User: The target is an MPN domain-containing protein from Sphingomonas.

Target sequence: MIRTRQDALALFAGLDRDGGEAMGIAYLGSERMLLGLRHVAGHSDSVTVPVARIARDAILLGAGAVLIAHNHPDGDTRPSAADLALTRRLAQGLAALDVMLLDHLILGGGEVLSLREQGML

Starting nanobody, numbered sequentially along the chain: EVQLVESGGGLVQPGGSLRLSCAASGFTFSDYAMSWVRQAPGKGLEWIGTILISGSTYYNPSLKSLVTISRDNSKNTLYLQMNSLRAEDTATYYCAALKLGGKIYDDDLKDYWGQGTTVTVSS

Predicted complex (target, then binder):
Amino acid sequence: MIRTRQDALALFAGLDRDGGEAMGIAYLGSERMLLGLRHVAGHSDSVTVPVARIARDAILLGAGAVLIAHNHPDGDTRPSAADLALTRRLAQGLAALDVMLLDHLILGGGEVLSLREQGML
Amino acid sequence: EVQLVESGGGLVQPGGSLRLSCAASGFTFSDYAMSWVRQAPGKGLEWIGTILISGSTYYNPSLKSLVTISRDNSKNTLYLQMNSLRAEDTATYYCAALKLGGKIYDDDLKDYWGQGTTVTVSS
């Protein structure tokens, strides 16, 4: 059950395994039960590819919600323009399938920024 | 080469039962979560249920009383038992394999999808 910042940090531990930007994708069922976790190393700027793959996974797992996170190795948790564009495209694509993008978390230097808490989701 | 091949579809009377199979090859079957989805003519995809590597299952709530998913890791085969079939269950049924877990993987986002088997429920 994923409800807190601490839950999210534990879930996405090791996201910086390759030393660069990487993205974690958590597929959530009822009561925010974790159905599965995927990792995309070397975070791509192609917003179309990640959206389609995430949407397909959500359908195949019967997920009602998706939580994503990625790390900024420099420790700056502020989202880039590409981060915001990806978040909007993903939220819109998932909403068309009745799947909620629960949040997009940016991790850096032991800090977490939630795009939903910042009003950017 | 990875293959998922569904079988067991066909014409069935309303109220009948049918068991579908999904034969897997080319990957370590026991490491994958397995799902059944279906697509009725002219409709979008509908998730039926998923069986995890632990053997735990969970289902679409609207179908939960009508379906049972099982797997036999020694035969690399996934099963879908369907009971009390109705005309609205007419669809193409697909199996899919997803490698999931509680840890971050280095692998790319690969999943495998079968070609489907068609079930027609008609009197």

Advisor: All structures and binding effects discussed here are computed predictions rather than measurements.

User: What does Tyr58→Phe + Leu98→Pro do to the nanobody?

Advisor: Tyr58 in CDR2 rests against target Leu35, and Leu98 in CDR3 against target Asp57, Leu60 and Leu61. Predicted affinity is far lower than for the starting design, and the mutant cannot be placed reliably on the target. Proline may distort CDR3, though its effect cannot be separated from the loss of the tyrosine hydroxyl.

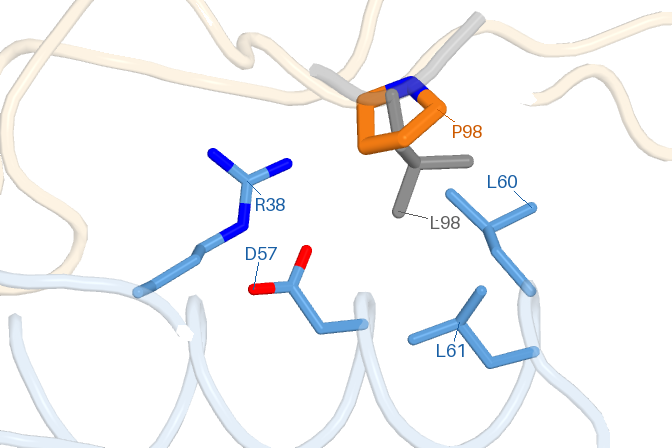
Leu98→Pro, with the old side chain in gray, the new one in orange, and target Arg38, Asp57, Leu60 and Leu61 in blue. Here and below, any dashes link polar atoms that lie close in one sampled model; a bond that most other predictions lack is treated as absent in the text.

User: What about Asp111→Ile?

Advisor: Asp111 in CDR3 lies near target Asp57, another negative charge. The mutant has far lower predicted affinity and no dependable binding geometry. The aspartate apparently supplies something that outweighs any repulsion, so the starting design stays.

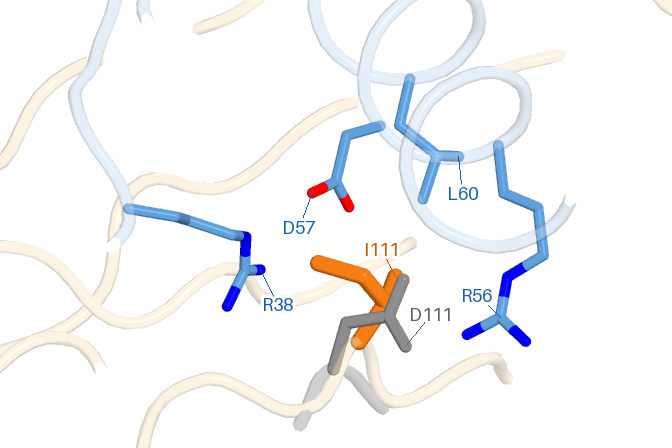
Asp111→Ile beside target Arg38, Arg56, Asp57 and Leu60.

User: And Tyr58→Leu + Asp106→Trp?

Advisor: Tyr58 touches target Leu35, while Asp106 in CDR3 has no consistent partner. Predicted affinity is lower, so neither mutation is kept. The complex is too uncertain to show whether losing one ring or adding a bulkier one elsewhere is responsible.

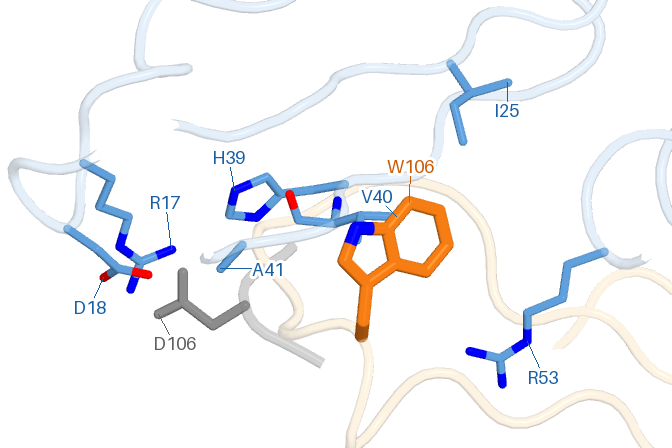
Asp106→Trp with target residues including His39, Val40, Ala41 and Arg53.

User: How does Asp106→Leu fare?

Advisor: It replaces the same unpartnered aspartate, and predicted affinity is higher, making this the best design so far. Leu106 nestles against target Val40, Thr48 and Val49, and its backbone hydrogen-bonds to that of target Ala41. Binder Asp107 also gains a hydrogen bond to target His43. This largely nonpolar patch probably suits leucine better than a charged group that prefers water.

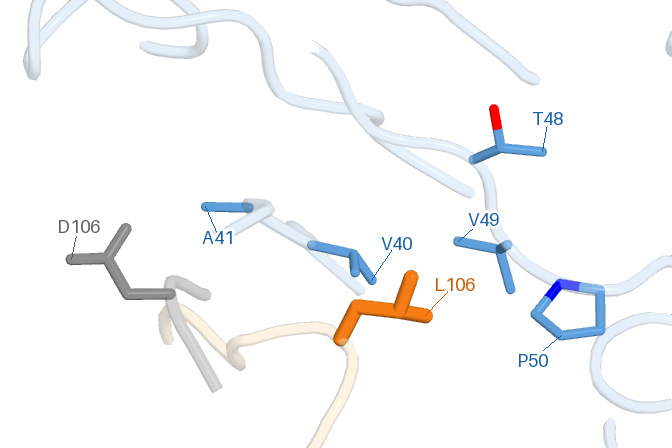
Asp106→Leu among target Val40, Ala41, Thr48, Val49 and Pro50.

User: With Leu106 in place, what does Lys110→Gln do?

Advisor: Lys110 in CDR3 only grazes target Arg53. Predicted affinity is essentially unchanged, and the mutation is not carried forward. Glutamine makes the same marginal contact, suggesting that neither side chain contributes much.

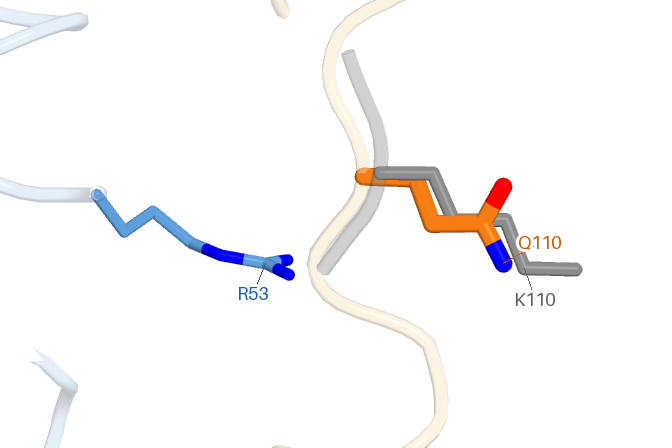
Lys110→Gln near target Arg53.

User: What happens with Leu100→Gly?

Advisor: Leu100 in CDR3 lies against target Gly36, Arg38 and Leu61, and shares a backbone hydrogen bond with target Leu37. Predicted affinity comes out far lower, so leucine stays. No reliable complex emerges, but glycine removes the side-chain packing and probably loosens the loop as well.

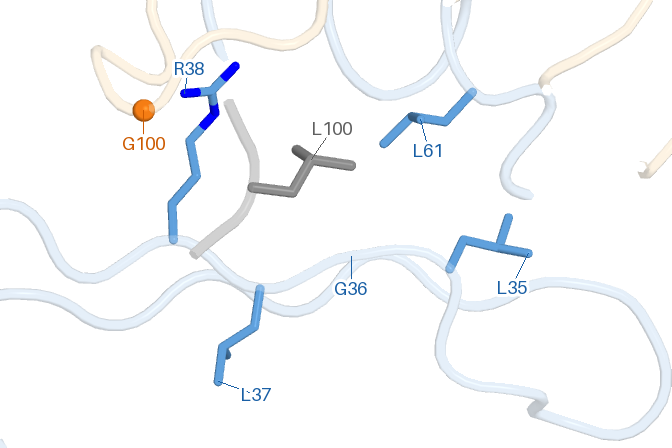
Leu100→Gly with target Leu35, Gly36, Leu37, Arg38 and Leu61.

User: And Thr50→Lys?

Advisor: Thr50 in CDR2 hydrogen-bonds to the backbone of target Leu60. Lysine gives far lower predicted affinity and is dropped. The mutant's placement is uncertain, but a long, charged side chain plausibly cannot fit where a short hydroxyl-bearing one meets the target.

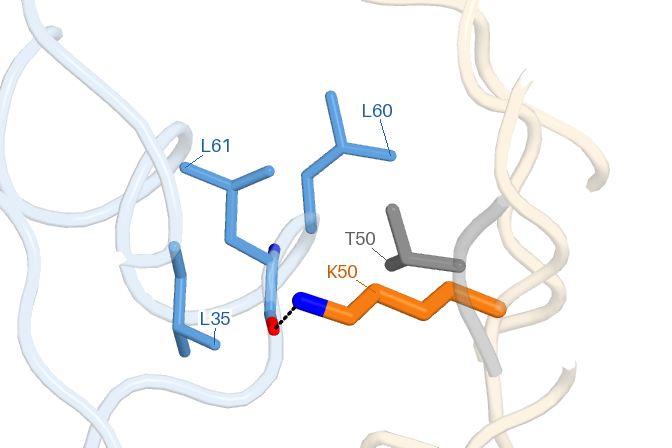
Thr50→Lys near target Leu35, Leu60 and Leu61.

User: What does Leu109→Tyr change?

Advisor: Leu109 in CDR3 touches target Arg38 and Arg53, and its backbone hydrogen-bonds to the latter. Predicted affinity is higher with tyrosine, which joins Leu106 in the best design so far. Tyr109 keeps those contacts, reaches target Val40, Val49 and Asp57, and hydrogen-bonds to target Tyr27 and Asp57. The site seems to reward a ring that covers nonpolar surface while delivering a hydroxyl to polar partners.

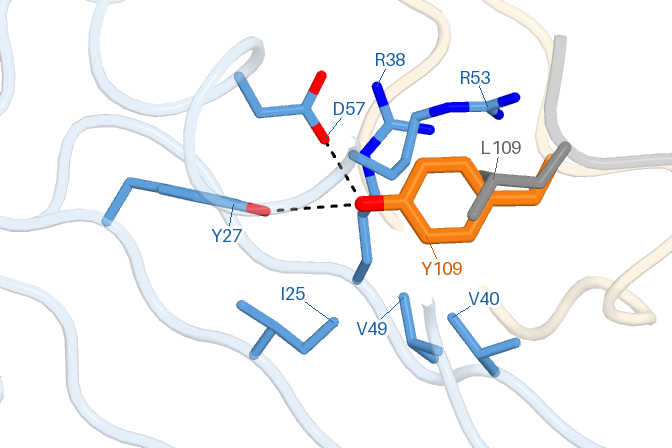
Leu109→Tyr among target Tyr27, Arg38, Val40, Val49, Arg53 and Asp57.

User: How about Asp107→Gln + Asp111→Ile?

Advisor: Asp107 hydrogen-bonds to target His43. In the current design, Asp111 forms salt bridges with target Arg38 and Arg56, while still lying near target Asp57. The pair has far lower predicted affinity, with no trustworthy bound arrangement, and is discarded. Ile111 is the likelier cause, since it had a similar effect alone and cannot pair with the arginines.

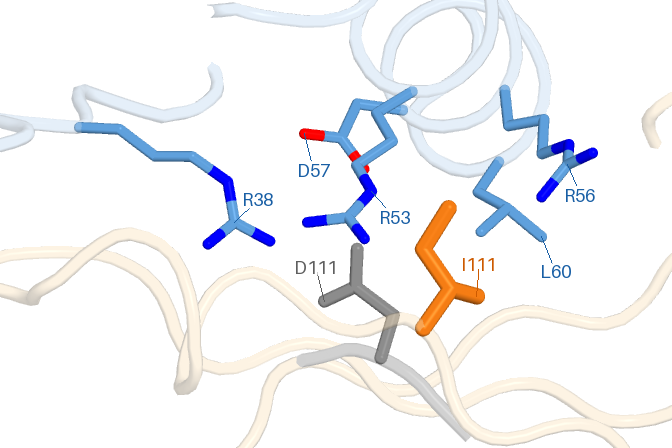
Asp111→Ile with target Arg38, Arg53, Arg56, Asp57 and Leu60.

User: What about Lys99→Tyr?

Advisor: Lys99 in CDR3 hydrogen-bonds to target Arg38 through its backbone. Predicted affinity stays about the same, as the best design so far remains in place. Tyrosine preserves that bond, which presumably depends little on the side chain.

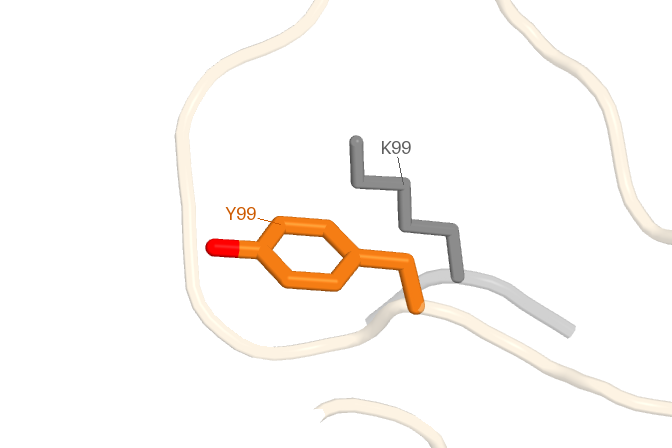
Lys99→Tyr, with no target residue close enough to be drawn.

User: And Leu52→Tyr + Asp107→Gln?

Advisor: Leu52 in CDR2 just brushes target Leu35, and Asp107 hydrogen-bonds to target His43. Together the mutations give higher predicted affinity, and both are carried forward. Tyr52 presses against target Leu35 and hydrogen-bonds to its backbone, while Gln107 keeps the bond to His43 and adds packing there. Binder Tyr58 shifts from target Leu35 to Met33 and loses a hydrogen bond to the backbone of target Leu61. Either mutation could account for the gain through its closer fit.

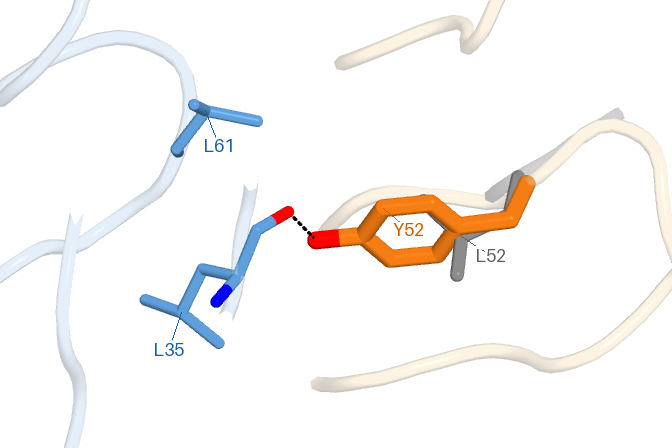
Leu52→Tyr beside target Leu35 and Leu61.

User: What does Asp31→Leu + Tyr52→Leu do to that design?

Advisor: Asp31 in CDR1 has no lasting target contact, whereas Tyr52 holds target Leu35 by packing and a hydrogen bond. Predicted affinity is lower, so the mutant is set aside. Neither leucine engages the target steadily, and binder Tyr58 returns to its earlier contacts. Losing Tyr52 is the natural explanation, although an effect from position 31 is not excluded.

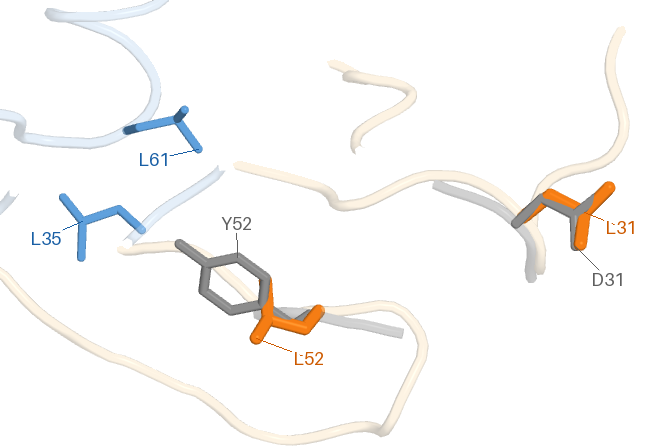
Tyr52→Leu and Asp31→Leu, with target Leu35 and Leu61.

User: What does Asp111→Ile do alone on the best design so far?

Advisor: Here Asp111 pairs with target Arg38 and remains close to target Asp57. Once again predicted affinity is far lower, and the binder has no well-defined placement. Aspartate stays, probably because a negative charge suits this arginine-rich surface despite the acidic neighbor.

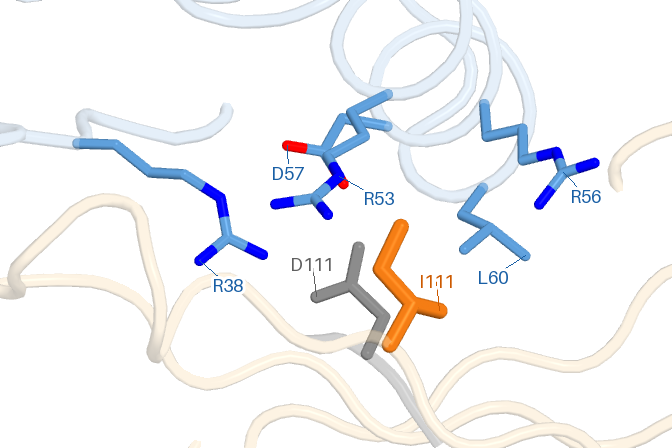
Asp111→Ile near target Arg38, Arg53, Arg56, Asp57 and Leu60.

User: How does Tyr105→Asp fare?

Advisor: Tyr105 in CDR3 lies along target Ala41, Gly42 and His43. Aspartate leaves predicted affinity lower and is not kept. It only skims target Val40 and Ala41. Binder Gln107 lets go of target His43 and binder Trp113 of target Arg56, although binder Tyr109 picks up target Ile25. The ring at 105 may help seat the surrounding loop as well as make its own contacts.

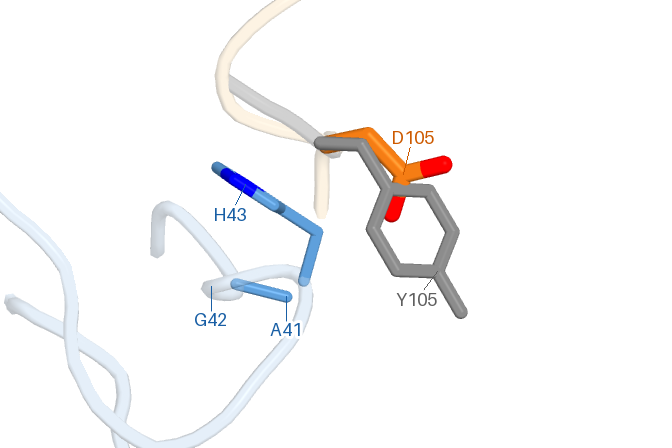
Tyr105→Asp beside target Ala41, Gly42 and His43.

User: And Thr50→Glu?

Advisor: Thr50 still hydrogen-bonds to the backbone of target Leu60. With glutamate, predicted affinity is far lower and no convincing complex forms, so threonine remains. Since both charges fare badly here, the likely problem is extra length, burial of a charge or loss of the hydroxyl.

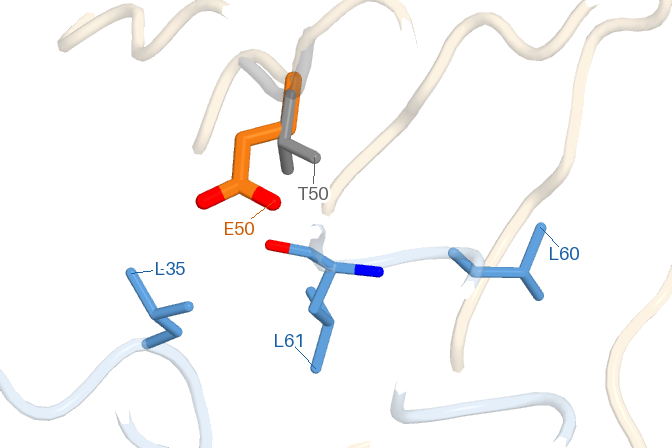
Thr50→Glu near target Leu35, Leu60 and Leu61.

User: What about Ala96→Gly + Lys99→Tyr?

Advisor: Ala96, at the base of CDR3, touches target Leu60, and the backbone of Lys99 bonds to target Arg38. Predicted affinity is higher, and both mutations enter the best design so far. Gly96 scarcely reaches Leu60, and Tyr99 keeps the backbone bond. Binder Ser35, Val37 and Leu98 gain packing against target Leu60, Ile59 and Asp57, respectively. Meanwhile, binder Leu100 loses touch with target Leu61, and binder Gly101 loses its backbone bond to target Leu37.

Glycine may let the binder settle differently against the target helix. Tyr99 alone made little difference, but that was in an earlier design, so the credit belongs to the pair.

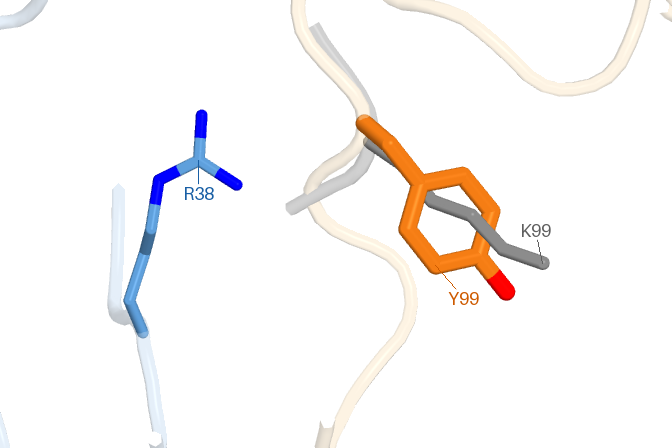
Lys99→Tyr near target Arg38.

User: What happens with Lys103→Asp + Tyr109→Leu?

Advisor: Lys103 in CDR3 touches target Asp18 and His39, forming a salt bridge with Asp18. Tyr109 hydrogen-bonds to target Tyr27, Asp57 and Arg53, and also lies against target Arg38, Val40 and Val49. Predicted affinity is far lower, and neither mutation is kept. Asp103 finds a salt bridge with target Arg17 but sits near the like-charged Asp18. Leu109 retains only packing against Arg53, and binder Leu100 loses its contact with Arg38. Both charge repulsion and the loss of the tyrosine's network probably contribute.

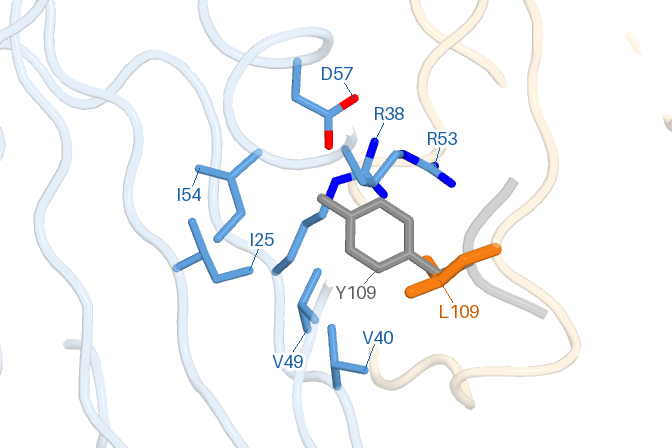
Tyr109→Leu among target Ile25, Arg38, Val40, Val49, Arg53 and Asp57.

User: Which design is best overall?

Advisor: It carries Leu52→Tyr + Ala96→Gly + Lys99→Tyr + Asp106→Leu + Asp107→Gln + Leu109→Tyr. Its predicted affinity is far higher than the starting design's, and its interface is modelled with confidence.

Final sequence: EVQLVESGGGLVQPGGSLRLSCAASGFTFSDYAMSWVRQAPGKGLEWIGTIYISGSTYYNPSLKSLVTISRDNSKNTLYLQMNSLRAEDTATYYCGALYLGGKIYLQDYKDYWGQGTTVTVSS

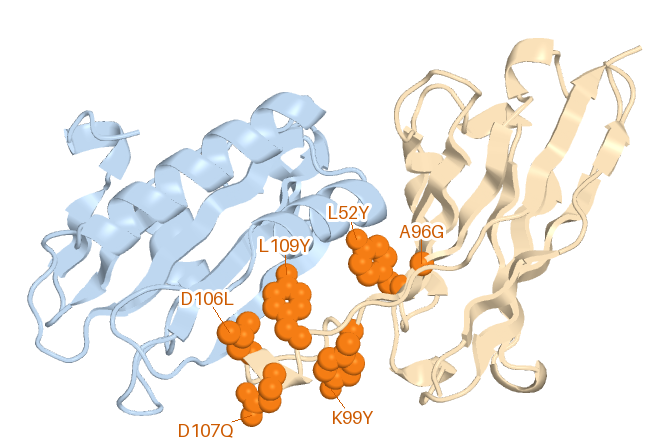
The whole final complex, with the target in pale blue, the binder in pale orange and side chains that differ from the start as orange spheres.

User: What does this target want from a binder?

Advisor: The predictions favor a nonpolar cradle for the target helix around Ile59, Leu60 and Leu61, built from binder Val37, Leu45, Trp47, Leu98 and Trp113. Small hydroxyl-bearing residues at binder positions 35 and 50 reach the backbone of target Leu60.

Along the target strand from Leu35 to Ala41, they favor backbone hydrogen bonds supported by substantial side chains: binder Tyr52, Leu100, Ile104, Tyr105 and Leu106. Binder position 109 suits tyrosine, which links the target's Val40 and Val49 patch to its Tyr27 and Asp57. The preferred charges are binder Asp111 opposite target Arg38 and, less certainly, binder Lys103 opposite target Asp18. Tyr52 with Gln107, and Gly96 with Tyr99, are supported only as pairs.

The predictions argue against long, charged residues at binder position 50, glycine at 100, aspartate at 105, isoleucine at 111 and probably proline at 98. Before removing a charge that seems to be repelled, check which opposite charges it can also reach.